# Antibody replacements against a DUF6876 protein

The target is a DUF6876 domain-containing protein from Chryseobacterium: MNSNNRTSANDLYNVYLVPEELHGYKDGYEFTEGVYDITTYENCLWLFDLILDQKTDADPETQIWCLKRMKQDFFMLTCKNKEGRKCAEIKNVEACFYFDDLTIIKKGKLFCLPIEENIY

The starting antibody Fv, numbered sequentially along its heavy (H:) and light (L:) chains, is: VH: QVQLVESGGGVVQPGRSLRLSCAASGFILTAFDMHWVRQAPGKGLEWVAVMTANDGSTDYVDSVKGRFTISRDNSKNTLYLQMNRLRAEDTAVYYCARTASLGLNEHIRLILMRRAVWGQGTTVTVSS VL: DIQMTQSPSSLSASVGDRVTITCRASQGINKFLGWYQQKPGKAPKRLIYAADYLESGVPSRFSGSGSGTEFTLTISSVQPEDFVTYYCLQVYDTRLTFGGGTKVEIK

In silico complex, binder last:
């Protein structure tokens, strides 16, 4: 189990307190400023492509995507709804990524950080 | 969009005072470290002062200590530089700038370097 | 204070040349370094942040490298508009410090 408070994205969340710019991605999807900052620095568009490849858009419910380091450069990506029901799980995701975990909220075509969920 | 707009520059005699303003929009001022930076004519850039996000503490370059005061009005989302007992060497273009708080994790600060913002400057001329 | 030693203070180049500018920090600053361009009479414009990330809208001929104490700005094929002054800036601590600048002149 990889758990390190210094390597969590929690400290990033404390900056995104007001709406800022939305950034377009493919097929009408959009990133909040917080998601854009992480994607740009970590070069991690692959994460969002992996999420979209899971084809979980049938129902327009809020999805909670969690990327969690299992060992070294290998991660598990999971999706749950607000009630905790698992909607996807991808094991052995190999990536160069700084954080031990990252939570992304998907609301329809908007990707945001948890702190940003209710300000856009 | 995120924006910083300086104002309050002008031409003044030595010994007089000016107050510069830096109006911030598109972000909450207290979430970031806020700076004043200046550039004298024909010279390089010089840091002047900071007000930190985490506890509002302040620091100044030695040449302005005791004469300049950085402050903010959170209700107006505006940073100020009160400049007293102005000298000819204070003549410069003054910029305000936003940087990530030093209170944040070091890697987060690196991510947030993209979010550094500068104003376009306001000119202060102190002529004898 | 963290001193930033920028070199050279000036250089001459022809259009199409590769130009390299360096900054050395008096202590480790990780990648907390930006590169700025300043045209005469204008405010500085950031080209590179976090030592090697290209700012949006900046031509790909600009690149940065380095970490710790040694940093480099490279212009792979200098263009007529690039003959201006460049500064590095450390933002590792609250007292920001700038390099002394490099004026790039046409040969």
């Amino acid at each position: 189990m990889n758990s390190n408070n210094r390597t969590s994205a929690n400290d990033l969340y404390n900056v995104y307190l007001v709406p800022e710019e939305l950034h377009g991605y493919k097929d009408g999807y959009e990133f909040t400023e917080g998601v854009y900052d992480i994607t740009t620095y970590e070069n991690c568009l692959w994460l969002f492509d992996l999420i979209l490849d899971q084809k979980t858009d049938a129902d327009p419910e809020t999805q909670i995507w969690c990327l969690k380091r299992m060992k070294q450069d290998f991660f598990m990506l999971t999706c749950k709804n607000k009630e905790g029901r698992k909607c996807a799980e991808i094991k052995n995701v190999e990536a160069c990524f700084y954080f031990d975990d990252l939570t992304i909220i998907k609301k329809g075509k908007l990707f945001c950080l948890p702190i940003e969920e209710n300000i856009y | 969009q995120v924006q910083l707009v300086e104002s309050g520059g002008g031409v003044v005699q030595p010994g007089r005072s000016l107050r510069l303003s830096c109006a911030a929009s598109g972000f909450i001022l207290t979430a970031f470290d806020m700076h004043w930076v200046r550039q004298a004519p024909g010279k390089g850039l010089e840091w002047v002062a900071v007000m930190t996000a985490n506890d509002g503490s302040t620091d100044y370059v030695d040449s302005v200590k005791g004469r300049f005061t950085i402050s903010r009005d959170n209700s107006k989302n505006t940073l100020y530089l009160q400049m007293n007992r102005l000298r000819a060497e204070d003549t410069a273009v003054y910029y305000c700038a936003r940087t990530a708080s030093l209170g944040l994790n070091e890697h987060i600060r690196l991510i947030l370097m993209r979010r550094a913002v500068w104003g376009q400057g306001t000119t202060v001329t102190v002529s004898s | 204070d963290i001193q930033m030693t920028q070199s050279p203070s000036s250089l001459s180049a022809s259009v199409g040349d590769r130009v390299t500018i360096t900054c050395r920090a008096s202590q480790g600053i990780n990648k907390f370094l930006g590169w700025y361009q300043q045209k005469p009479g204008k405010a500085p414009k950031r080209l590179i942040y976090a030592a090697d990330y290209l700012e949006s809208g900046v031509p790909s001929r600009f690149s940065g490298s380095g970490s710790g104490t040694e940093f480099t700005l490279t212009i792979s094929s200098v263009q007529p508009e690039d003959f201006v002054t460049y500064y590095c800036l450390q933002v590792y601590d609250t007292r920001l410090t700038f390099g002394g600048g490099t004026k790039v002149e046409i040969k």

Every structure and binding effect described here is computed rather than measured.

## CDR-H1 beside the target loop

Would H:p.Ala31Pro hurt the binder's grip on the target? No, it is predicted to improve it. H:Ala31, in CDR-H1, has no steady contact, whereas proline rests against target Val15 and Leu17 (unprefixed residues are always the target's). Its nonpolar ring plausibly suits that patch and may stiffen the binder's loop. This mutant becomes the template, the best design so far, on which new replacements are made and judged.

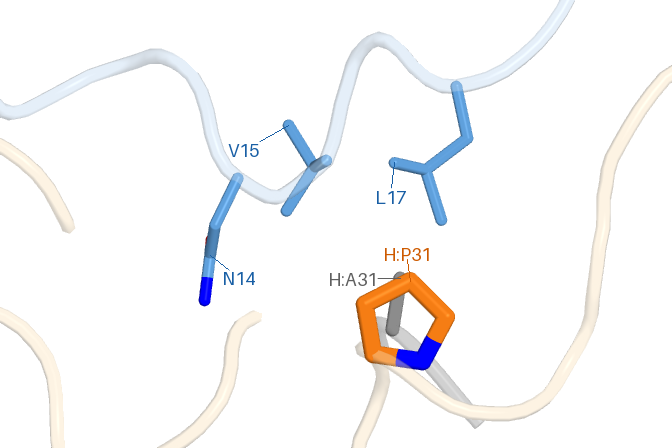
H:p.Ala31Pro near Asn14, Val15 and Leu17, with the old side chain gray, the new one orange and target residues blue. Here and below, any dashes link polar atoms that lie close in one sampled model; some don't hold up in repeat predictions, and the text doesn't count them.

## CDR-H3 and the light chain along the target helix

What's the likely effect of H:p.Leu110Val? Likely a large loss in binding. Both side chains at this CDR-H3 position touch Tyr41, so the contacts alone do not explain it. Perhaps the shorter, beta-branched valine fits the ring less well. The template keeps leucine.

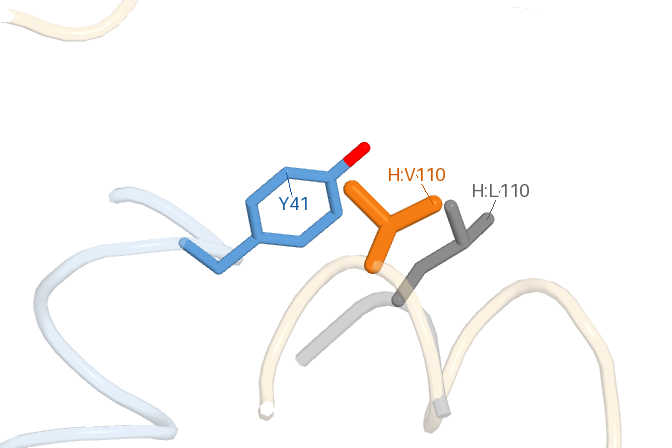
H:p.Leu110Val beside Tyr41.

Do H:p.Ile111Tyr and H:p.Leu112His together push affinity up or down? Far down, the prediction says. In the template, H:Ile111 lies against Asp37, Tyr41 and Phe99, and H:Leu112 against Val15. The mutant cannot be placed on the target with confidence. Bulkier, more polar rings may fit these surfaces badly, though neither replacement can be blamed alone. Both are dropped.

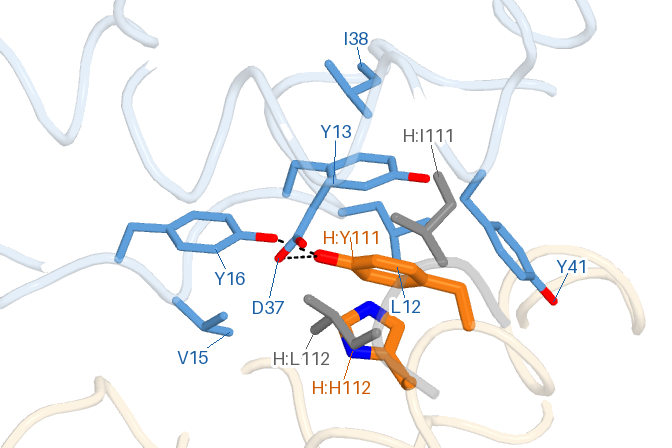
H:p.Ile111Tyr and H:p.Leu112His among Leu12, Val15, Asp37 and Tyr41.

Suppose someone swaps in H:p.Leu110Phe and, in CDR-L2, L:p.Tyr53Trp. Would that be an upgrade? No, a steep downgrade in predicted binding. Phenylalanine still meets Tyr41. Tryptophan touches Thr40 and Tyr41 but lacks the hydrogen bond from L:Tyr53 to the Tyr41 backbone. Two enlarged side chains may crowd the same target ring, and neither is kept.

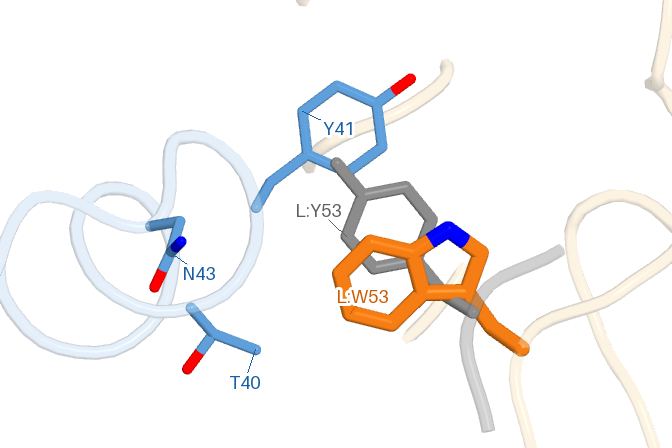
L:p.Tyr53Trp near Thr40, Tyr41 and Asn43.

How does H:p.Arg115Asn look for binding? Very poor, by prediction. This CDR-H3 arginine leans on Tyr16 and Asp37 and forms salt bridges with Glu20 and Asp37. With short, neutral asparagine, no reliable binding arrangement emerges. The acidic patch probably needs arginine's reach and charge, and the template retains it.

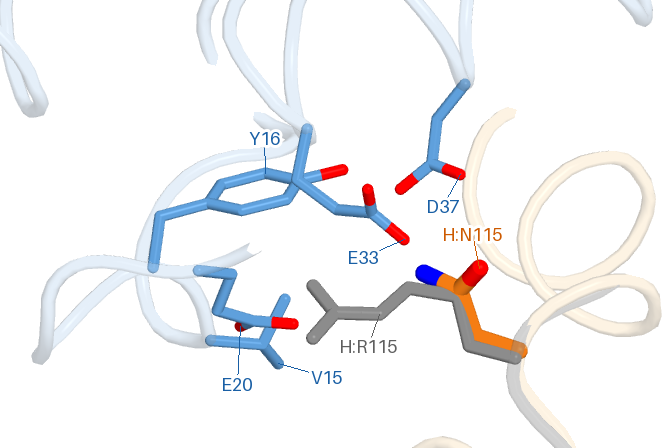
H:p.Arg115Asn, laid onto the template's pose, near Tyr16, Glu20, Glu33 and Asp37.

Would H:p.Arg114Leu, one position earlier, loosen the grip? Yes, modelled binding weakens. Arginine makes salt bridges with Glu33 and Asp37 and touches Tyr36. Leucine reaches Asp37 and Thr40, but nonpolar contact apparently cannot make up for the lost charge pairs. Arginine stays.

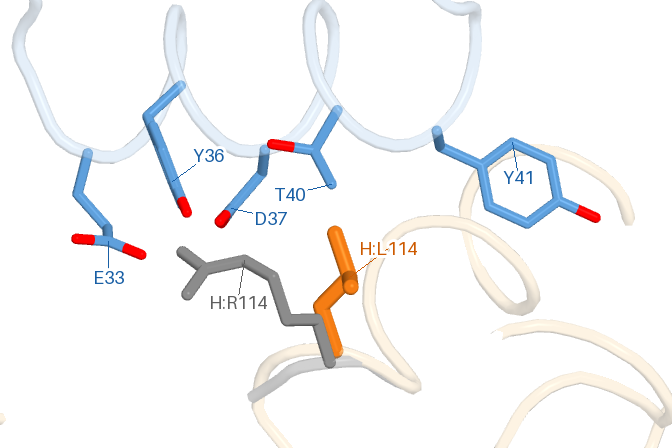
H:p.Arg114Leu near Glu33, Tyr36, Asp37 and Thr40.

What should we expect from H:p.Leu112Glu with the framework replacement L:p.Tyr49Leu? A large predicted loss. H:Leu112 contacts Val15, while L:Tyr49 only grazes Thr40, and the mutant has no trustworthy pose. Glutamate brings a negative charge to a nonpolar contact near Asp37, and the tyrosine may help support the binder's loops. Either could matter, and both replacements are discarded.

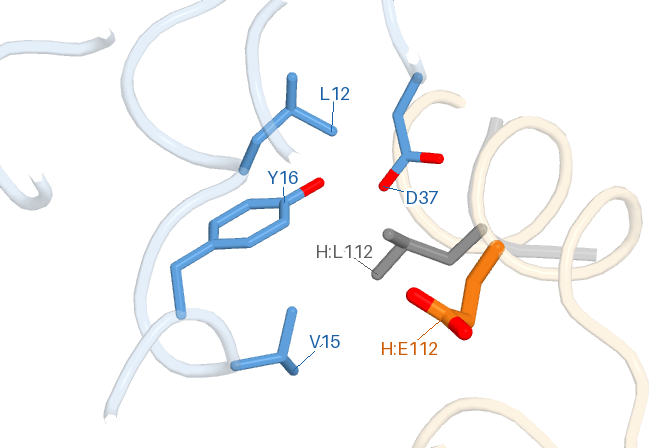
H:p.Leu112Glu, laid onto the template's pose, near Leu12, Val15, Tyr16 and Asp37.

## CDR-H1 and the light chain around Tyr41

Which way do H:p.Ile28Leu, H:p.Phe32Tyr and L:p.Tyr53Phe move affinity? Up, according to the prediction. H:Leu28 keeps the contacts with Leu17 and Val18, and H:Tyr32 keeps the one with Val15. L:Phe53 stays against Tyr41 but gives up the backbone hydrogen bond, which therefore seems dispensable. These similar contacts do not reveal the source of the gain. All three replacements enter the template.

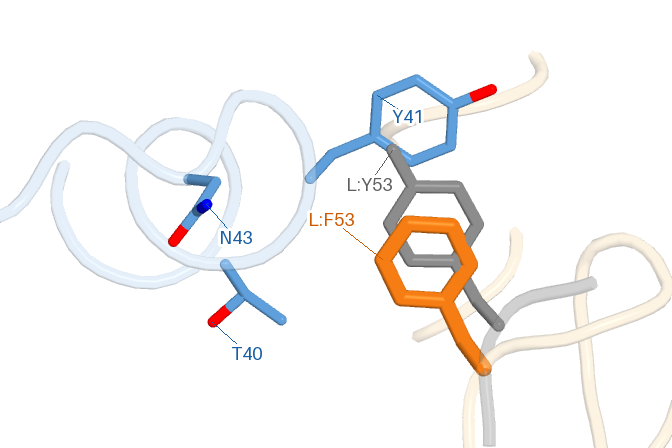
L:p.Tyr53Phe near Thr40, Tyr41 and Asn43.

Suppose L:p.Tyr49His goes in. Is that an upgrade? No, it is a major computed downgrade. Where tyrosine scarcely reaches Thr40, histidine forms a hydrogen bond to Tyr41. However, H:His107 and H:Leu110 lose their hold on Tyr41, and H:Leu28 loses Val18. The new bond seems to come with a shift that spoils packing elsewhere, so tyrosine remains.

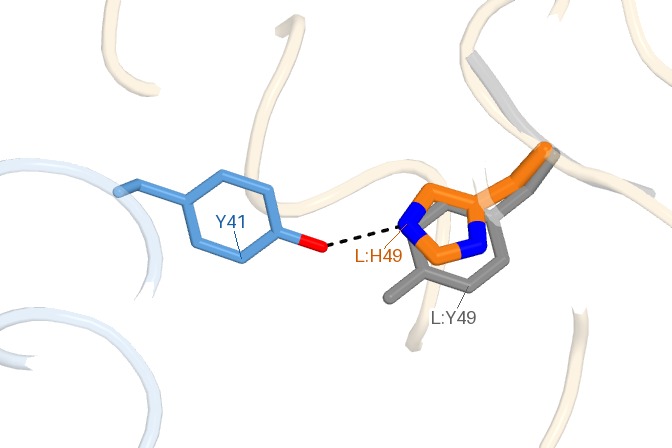
L:p.Tyr49His beside Tyr41, with the template laid onto the mutant's pose.

How does H:p.Asp33Asn with L:p.Phe53Val look? Promising: predicted binding improves. Neither side chain at H:33, in CDR-H1, has a steady target contact, and valine still touches Tyr41. L:Ala50 now meets Tyr41 too and H:Arg114 gains Thr40, although H:Leu112 leaves Val15. The smaller valine may let the helix settle closer, or removing a negative charge may help against an acidic surface. The pair is carried forward, with the credit unresolved.

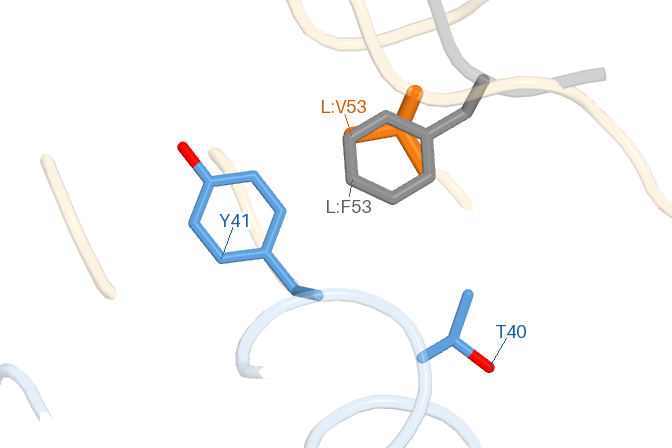
L:p.Phe53Val near Thr40 and Tyr41.

## The heavy-chain loops at Tyr13 and Val15

Would H:p.Asn54Asp, H:p.Leu104Gly and H:p.Ile108Phe together hurt binding? Yes, it is expected to weaken. In CDR-H2, aspartate loses the hydrogen bond from H:Asn54 to Tyr13. In CDR-H3, position 104 has no steady contact either way, though glycine may loosen the loop. H:Phe108 adds Thr7 and Tyr13 to isoleucine's partners Asp11, Leu12 and Phe99, while H:Leu112 loses Leu12. Broader contact at one position does not rescue the combination, and the template is unchanged.

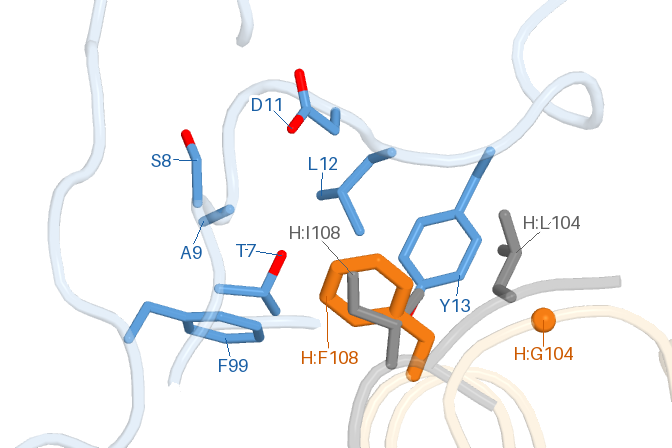
H:p.Ile108Phe and H:p.Leu104Gly, with Thr7, Asp11, Leu12, Tyr13 and Phe99.

What's the likely effect of H:p.Tyr32Phe, which restores the starting residue? Likely a loss in binding. Both rings touch Val15. H:Arg98 gains a salt bridge with Glu20, but H:Arg114 loses Thr40, and H:Arg115 loses Val15 and a salt bridge it makes with Glu33 in this template. Tyrosine is preferred here and stays, perhaps because its hydroxyl indirectly helps seat CDR-H3.

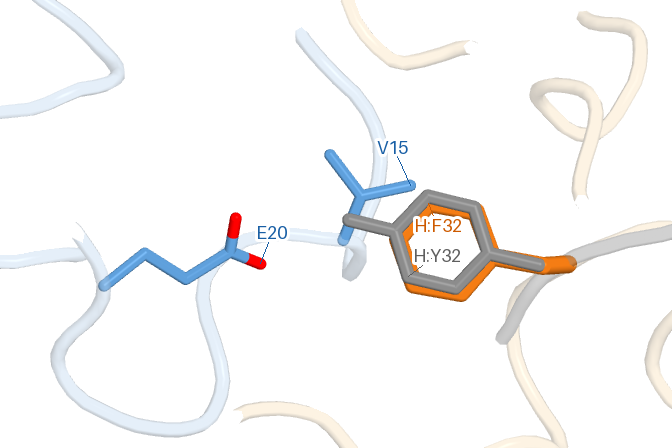
H:p.Tyr32Phe near Val15 and Glu20.

Does H:p.Tyr32Arg send affinity up or down? Sharply down, in the model. Arginine trades packing against Val15 for a hydrogen bond to its backbone. H:Leu112 regains Val15, but H:Pro31 loses it, and H:Leu28 loses Leu17 and Val18. A flexible, charged side chain appears to unsettle the nonpolar CDR-H1 patch that a ring supports. Tyrosine is retained.

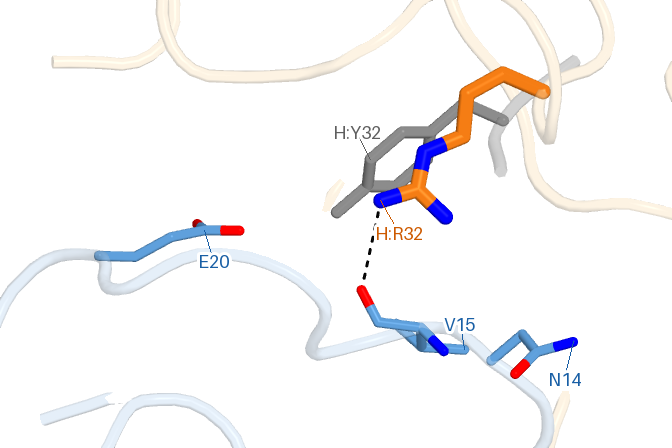
H:p.Tyr32Arg near Asn14, Val15 and Glu20.

## CDR-H3 at Glu33 and Asp37

Suppose H:p.Arg114Leu is tried on the current template. Would it be an upgrade now? No, the predicted downgrade is large this time. Leucine keeps contact with Asp37 and Thr40 but forfeits Tyr36 and both salt bridges. H:Arg115 also loses Val15, and L:Ala50 and L:Val53 leave Tyr41. The arginine may anchor the helix for these neighbours, and it stays.

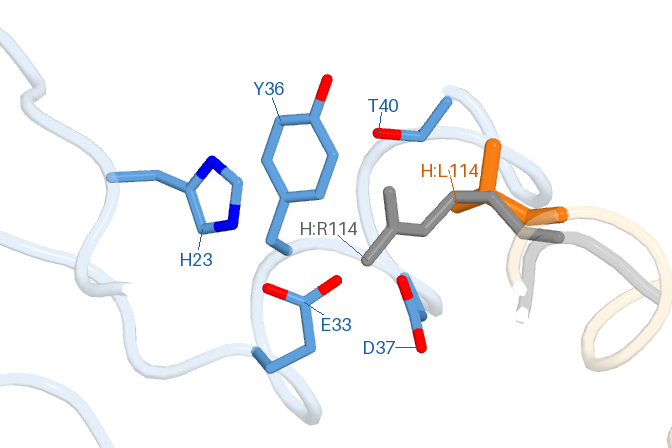
H:p.Arg114Leu near His23, Glu33, Tyr36, Asp37 and Thr40.

How do H:p.Pro31Phe, H:p.Ile111Met and H:p.Arg114Asn look together? Poor: computed binding deteriorates greatly. Phenylalanine keeps Leu17 but exchanges Val15 for Asn14. Methionine keeps Tyr41 and gains Ile38, giving up Asp37 and Phe99. Asparagine offers a hydrogen bond to Asp37 in place of arginine's salt bridges and packing. H:Leu112 regains Val15, yet H:Leu28 and H:Tyr32 lose their partners. With several patches disturbed, no single replacement takes the blame, and none is kept.

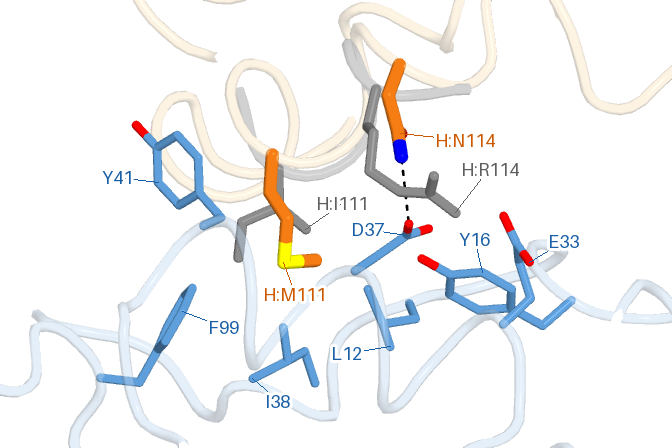
H:p.Ile111Met and H:p.Arg114Asn among Glu33, Asp37, Ile38, Tyr41 and Phe99.

## The whole interface

The best design carries H:p.Ile28Leu, H:p.Ala31Pro, H:p.Phe32Tyr, H:p.Asp33Asn and L:p.Tyr53Val. It has a confidently modelled interface and is predicted to bind far better than the start.

Its sequence is: VH: QVQLVESGGGVVQPGRSLRLSCAASGFLLTPYNMHWVRQAPGKGLEWVAVMTANDGSTDYVDSVKGRFTISRDNSKNTLYLQMNRLRAEDTAVYYCARTASLGLNEHIRLILMRRAVWGQGTTVTVSS VL: DIQMTQSPSSLSASVGDRVTITCRASQGINKFLGWYQQKPGKAPKRLIYAADVLESGVPSRFSGSGSGTEFTLTISSVQPEDFVTYYCLQVYDTRLTFGGGTKVEIK

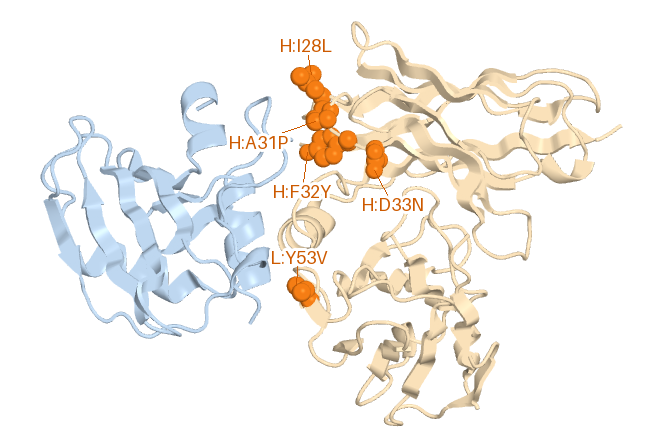
The final complex, with the target pale blue, the binder pale orange and side chains that differ from the start as orange spheres.

The predictions favor long, positively charged side chains facing Glu20, Glu33 and Asp37, supplied by H:Arg114 and H:Arg115. Around Tyr41 and Phe99 they favor the existing nonpolar shapes of H:Leu110 and H:Ile111, with L:Ala50 and L:Val53 beside Tyr41. H:Ile108 and H:Leu112 cover Leu12, although replacements at these two positions are tested only in combination. H:His107, never replaced, touches Tyr41, Tyr98 and Phe99 and hydrogen-bonds to Glu42.

At Val15, Leu17 and Val18, the preferred surface is the largely nonpolar one formed by H:Leu28, H:Pro31 and H:Tyr32. L:Tyr49 is worth preserving despite its slight contact.

The predictions argue against neutralizing either arginine, shortening H:Leu110, enlarging H:110 and L:53 together, or gaining a hydrogen bond at the cost of the surrounding packing.